Side-chain preferences of an antibody Fv against a putative acyl carrier protein

The target was a putative acyl carrier protein (ACP) from Nocardiaceae, or one domain of it: MTAVADAAVAERVRGLIQRMAPDAQATAEDSQRLIEDLGFDSLRLMELTVVLERSFDLPRYRPEQLVGVRRVGEVVTLVTGTLAAEGRA

The starting Fv was: VH: QITLKESGPTLVKPTQTLTLTCTFSGFSMSTRGAEVSWIRQPPGKALEWLASIDNDDATTNNPSLKSRLTVTKDTSKNQVVLTMTNMDPVDTATYYCARLEASGMFIRYFGIWGQGTLVTVSS VL: DIQMTQSPSSLSTSVGDRVTITCRASQDIHESLAWYQQKPGKAPKLLIYAASTLQSGVASRFSGSGSGTDFTFTISSLQPEDVATYFCQQGSYAVLTFGQGTKLEIK

Folding the sequences together gives this model.
Amino acid sequence: MTAVADAAVAERVRGLIQRMAPDAQATAEDSQRLIEDLGFDSLRLMELTVVLERSFDLPRYRPEQLVGVRRVGEVVTLVTGTLAAEGRA
Amino acid sequence: QITLKESGPTLVKPTQTLTLTCTFSGFSMSTRGAEVSWIRQPPGKALEWLASIDNDDATTNNPSLKSRLTVTKDTSKNQVVLTMTNMDPVDTATYYCARLEASGMFIRYFGIWGQGTLVTVSS
Amino acid sequence: DIQMTQSPSSLSTSVGDRVTITCRASQDIHESLAWYQQKPGKAPKLLIYAASTLQSGVASRFSGSGSGTDFTFTISSLQPEDVATYFCQQGSYAVLTFGQGTKLEIK
């Protein structure tokens, strides 16, 4: 149940990242870096955090919670971890 | 206390390959988010970022120099190594290694720098 | 690549004066801007990151402001030890770029 729910969240997060990447036909695989591989700039990254917060009904992320979030997989872990901490995963 | 120090030759001849080693302490490249960069500064000129390597061996090279640059790391020795091929007198510069830091997802800056090593390219 | 243009290229002023240096990015970098101080023969020292956040241990006379493309660095009251070259740097894109520097001297 939790593994299935995490997989669904992960797929949804990857889909959001893929759609927001500036490069057409970009894939959103967990190993890809948001800036260096997918071409996000700071504006798009700020928009991504807002989209994630709204899509998953999350509290606003503080900057210290986002330190080290550089790859698609780390965004997935951030979201699944937040949901788990709130008993929602 | 985080420190970084550059080492390697101070004089190379044109066409030679430069190899510089950054030895650091106070952090490990096994830590998530750890990233070390190489930056150079020709005398009297602006700083130029060269390349970075992170904890997962992902590298980024300045496109203007990409084919000339290789960055590797040895996590057990706390070392990052820059290799730069086909040196030319215009590559004369002070070479720094620095820890690339982030605030949130997208504010990136160099918090801790090595002292730098001057590399002169001359026949 | 994002071009970072500093103004002025050099500045000579008196102890106690207010110093203002500007940095312009060729594209929007939001607040992903840092300011460095570099004394002759030394490595750069980080003073400010995120456009306006003072690095720990840095004197409060240093400040930064701006967002988007236009940024300002200020020394509220110049001290003798502030003689140095100052650089801005953007961190918003894969290729990290620096301004050309502003050399600050005391008359």

Numbering is sequential along each chain; H: and L: mark the heavy and light chains, and unprefixed residues are the target's. All structures and binding outcomes here were predicted by computation, and none was measured.

The site combined a charged region (R33, E36, R70, R71, E74) with a largely nonpolar one (L45, M46, L66, V69) beside S42. At the start, CDR-H1 and CDR-H2 faced the charged region, CDR-H3 reached both, and the light chain lay mainly around D41 and S42. Each mutant was made from, and compared with, the current lead, initially the starting Fv.

1. H:A58W was predicted to diminish binding greatly. The CDR-H2 alanine had rested against R33, whereas the mutant could not be placed reliably on the target. The indole may have been too bulky for that space.

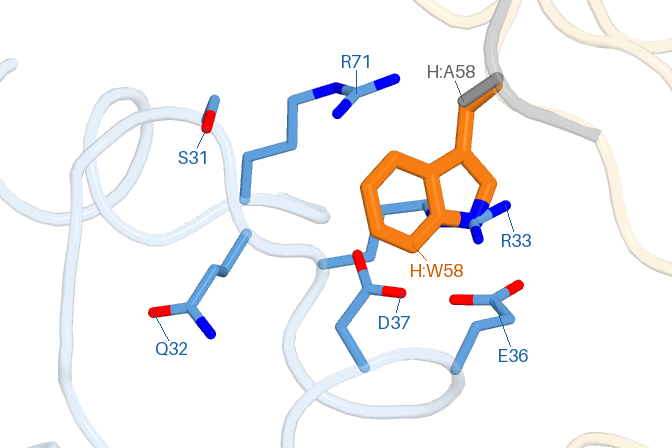
H:A58W overlaid on the earlier pose near R33, E36 and R71, with the old side chain gray, the new one orange and target residues blue. Each close-up shows one of several predicted models, with close polar atoms joined by dashes; the description keeps to bonds found in a majority of the models.

2. With H:R108I, predicted binding was much weaker. This CDR-H3 arginine had touched I35 and formed a salt bridge with E36. No dependable pose emerged with isoleucine, plausibly because it could not supply the charge.

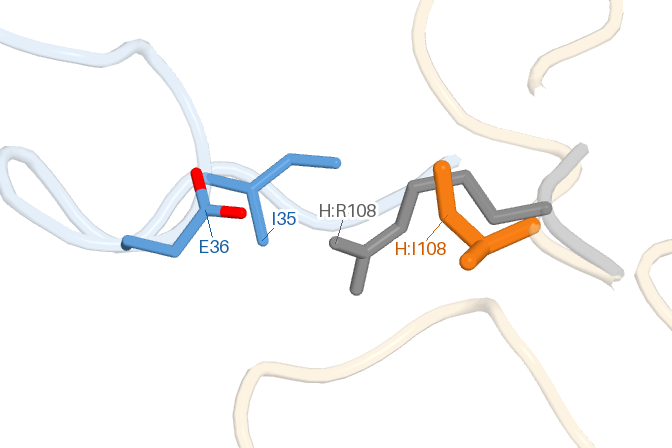
H:R108I overlaid on the earlier pose beside I35 and E36.

3. H:S103Y was expected to help, and the mutant became the current lead. Serine had made no consistent contact from this CDR-H3 position, but tyrosine reached P63. Aromatic rings pair well with proline, which probably accounted for the gain.

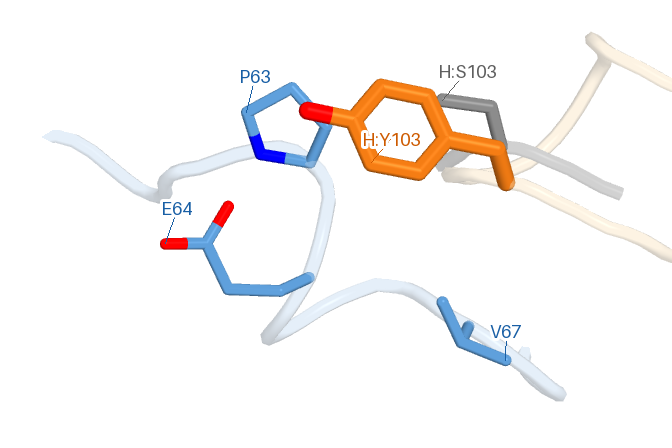
H:S103Y with P63, E64 and V67.

4. L:E31I left predicted binding about the same and was not kept. Neither side chain engaged the target steadily from CDR-L1. Contacts added elsewhere, from H:R32 to G68 and from L:S92 to the S42 backbone, brought no evident benefit.

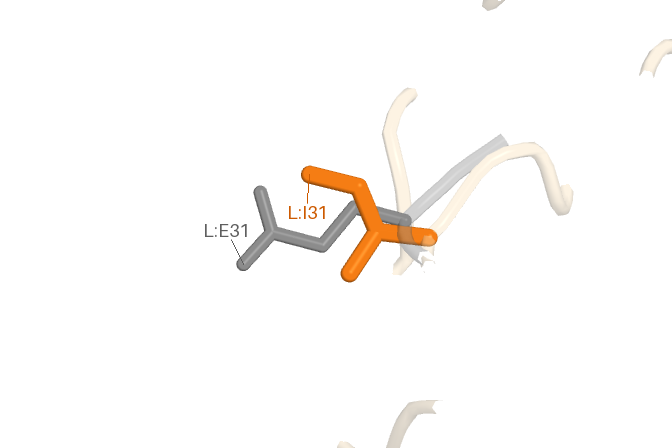
L:E31I, with no target residue near enough to draw.

5. The H:D54E mutant was less likely to bind, by the model. Glutamate preserved this CDR-H2 residue's salt bridges to R70 and R71, but its longer side chain brought negative charge close to E36. Repulsion may explain the decline, along with the loss of a hydrogen bond between L:S92 and S42.

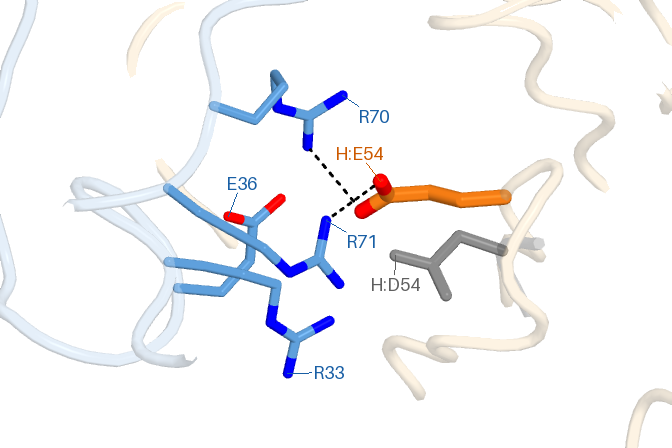
H:D54E among R33, E36, R70 and R71.

6. H:Y103H was predicted to make little difference, so tyrosine stayed. Histidine lay against P63 as tyrosine had, while L:S92 gained a hydrogen bond to the S42 backbone. Either flat ring seemed adequate to cover the proline.

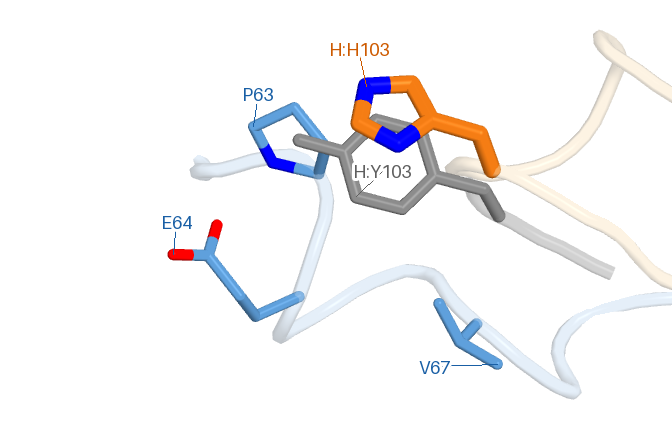
H:Y103H with P63, E64 and V67.

7. H:R108F was expected to hurt severely. Arginine had paired with E36 despite the nearby positive charge of R70, and phenylalanine left the complex without a trustworthy pose. Together with the isoleucine mutant, this suggested that nonpolar bulk could not replace the salt bridge.

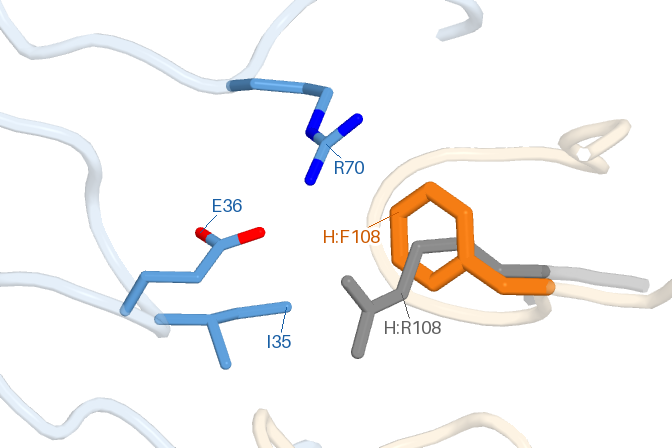
H:R108F near I35, E36 and R70.

8. Predicted binding was essentially unchanged by H:T59Q, which was not retained. The backbone of this CDR-H2 threonine had hydrogen-bonded to R33, which glutamine only grazed. Either that bond mattered little, or new contacts from H:R108 to I35 and from L:S92 to the S42 backbone compensated.

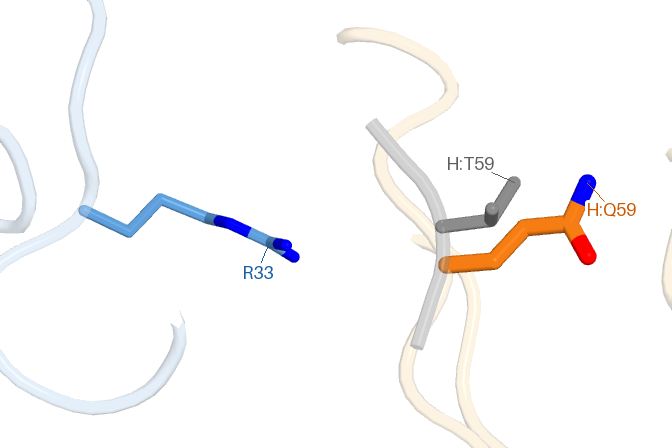
H:T59Q beside R33.

9. H:D56N gave weaker predicted binding. The CDR-H2 aspartate had formed a salt bridge with R71; asparagine still touched that arginine but was neutral. Because the two side chains are similar in size, the charge was probably what counted.

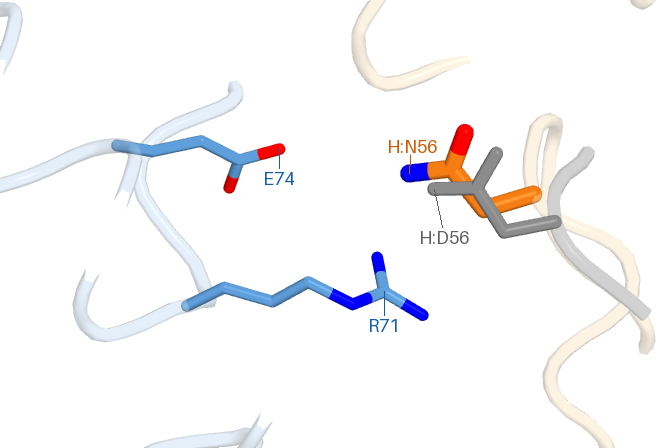
H:D56N with R71 and E74.

10. H:F106W was predicted to boost binding and was carried forward with H:S103Y. In CDR-H3, phenylalanine had covered S42, L45 and M46. Tryptophan kept these, extended to T49 and L66, and hydrogen-bonded to S42 through its backbone. The larger ring apparently filled this mostly nonpolar surface better. Elsewhere, H:R32, H:D56 and H:R108 settled against G68, R71 and I35, respectively.

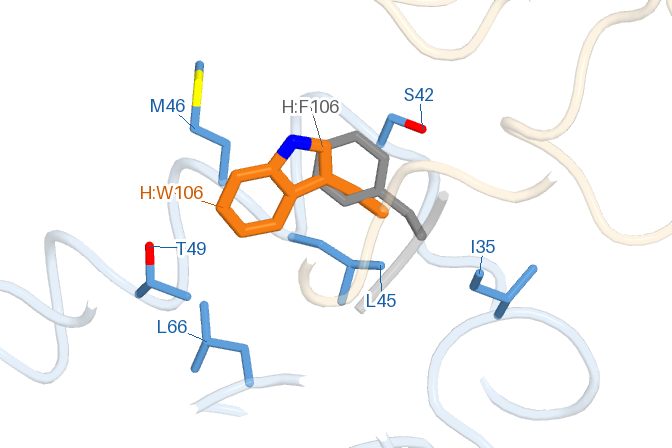
H:F106W among S42, L45, M46, T49 and L66.

11. L:E31I, now made alongside H:W106, gave stronger predicted binding and joined the current lead. Glutamate had lacked a stable partner, whereas isoleucine met the hydrophobic M46, as did H:I107. H:W106 gave up its packing against S42 but reached P63 and hydrogen-bonded to T49. Since the same mutation had been neutral earlier, its benefit appeared to depend on the tryptophan.

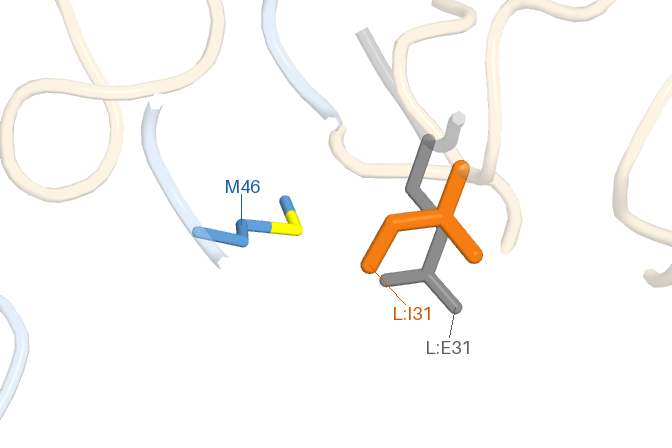
L:E31I beside M46.

12. By the model, the H:M105V mutant was far less likely to bind. Valine retained methionine's contacts with L66 and V69 and added L45, so its own contacts did not explain the drop. Its CDR-H3 neighbors changed, however: H:W106 lost P63 and its hydrogen bond to T49, and H:I107 lost M46. The short, branched side chain may have shifted the loop, at a cost not repaid by new contacts from H:W106 to S42 and from L:Y93 to D41.

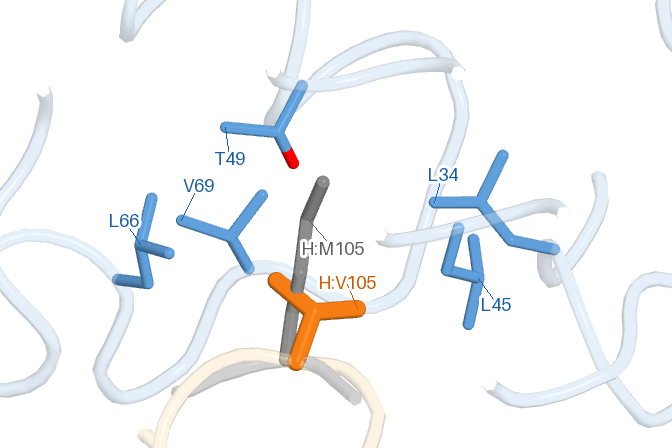
H:M105V with L45, T49, L66 and V69.

13. H:N55S was expected to hurt. In the current lead, this CDR-H2 asparagine hydrogen-bonded to R70, while serine made no lasting contact with the target. Its hydroxyl probably fell short of the arginine.

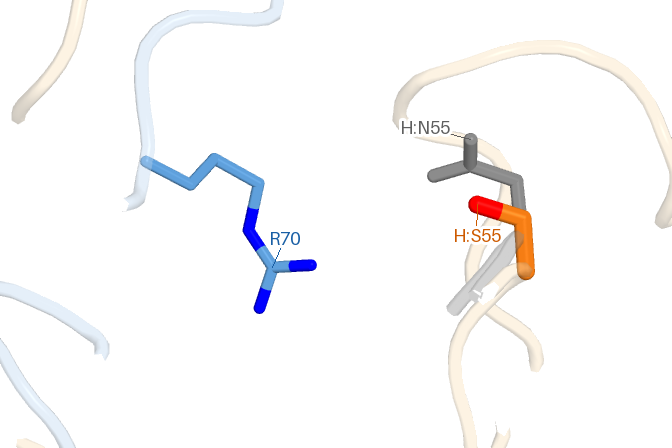
H:N55S beside R70.

14. H:A58W, repeated in the current lead, was predicted to diminish binding, though less drastically than before. Tryptophan kept alanine's contact with R33 and added R71, and H:E35 no longer sat close to the like-charged E36. These seemingly favorable changes did not account for the result, although both comparisons favored the small residue.

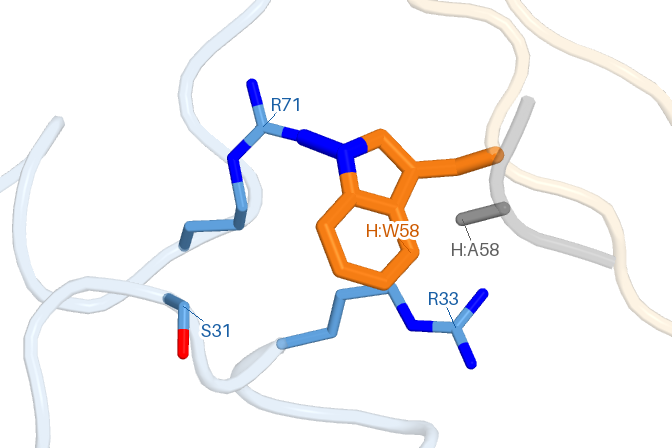
H:A58W near S31, R33 and R71.

15. H:T59G had no clear effect on predicted binding, and threonine remained. The backbone hydrogen bond to R33 gave way to a marginal contact, while the H:G33 backbone gained a bond to R70. As with glutamine, the threonine side chain appeared dispensable.

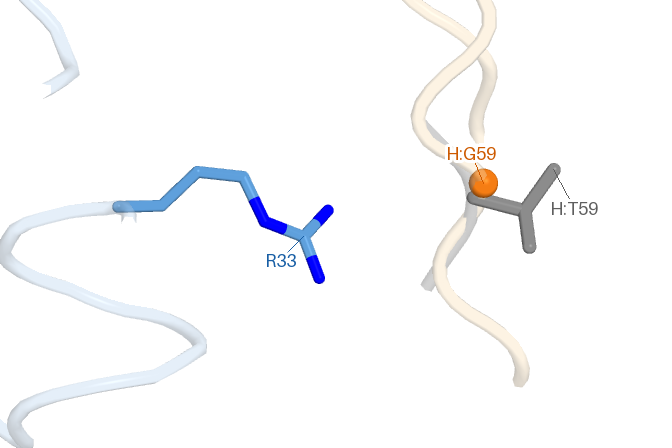
H:T59G beside R33.

16. With H:W106N, predicted binding was far weaker. Asparagine hydrogen-bonded to S42 and still touched L45, but lacked tryptophan's contacts with M46, T49, P63 and L66. H:I107 also left M46, and L:S32 and L:S92 lost hydrogen bonds to S42, although H:M105 gained L45. A small polar group apparently could not stand in for the broad indole.

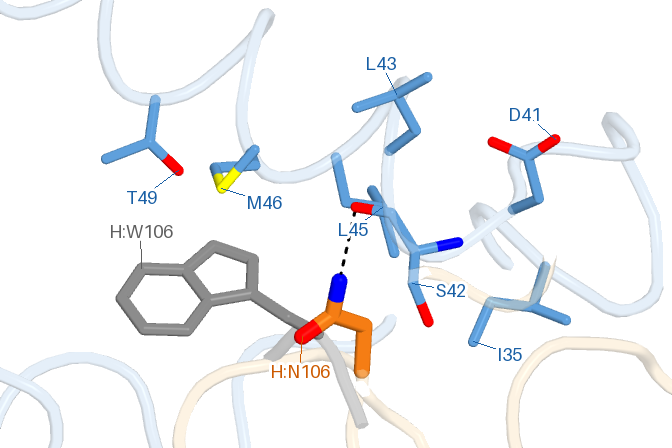
H:W106N among S42, L45, M46 and T49.

The best design overall was mutant 11, H:S103Y/H:F106W/L:E31I, whose predicted binding was far stronger than that of the starting Fv: VH: QITLKESGPTLVKPTQTLTLTCTFSGFSMSTRGAEVSWIRQPPGKALEWLASIDNDDATTNNPSLKSRLTVTKDTSKNQVVLTMTNMDPVDTATYYCARLEAYGMWIRYFGIWGQGTLVTVSS VL: DIQMTQSPSSLSTSVGDRVTITCRASQDIHISLAWYQQKPGKAPKLLIYAASTLQSGVASRFSGSGSGTDFTFTISSLQPEDVATYFCQQGSYAVLTFGQGTKLEIK

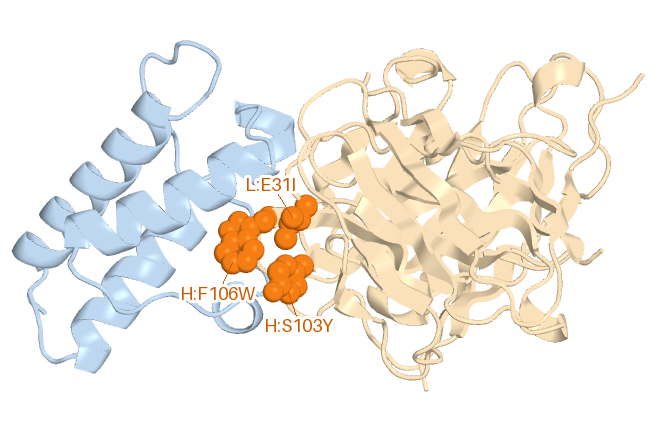
The final complex, with the target pale blue, the Fv pale orange and side chains that differ from the start as orange spheres.

Over the nonpolar part of this target, the predictions favored broad, well-fitted hydrophobic coverage. Tryptophan at H:106 spanned L45, M46, T49, P63 and L66, flexible methionine at H:105 met L66 and V69, and either tyrosine or histidine at H:103 covered P63. Isoleucine at L:31 was favored against M46 once the tryptophan was present. Over the charged part, the preference was for complementary groups of the proper reach: arginine at H:108 for E36, aspartate at H:54 for R70 and R71, aspartate at H:56 for R71, and asparagine at H:55 for R70.

H:59 tolerated both a longer side chain and none at all. The predictions disfavored removing the charge at H:56 or H:108, lengthening the acid at H:54, shortening H:55, H:105 or H:106, and replacing the small H:A58 with tryptophan, even when the larger ring touched more of the target.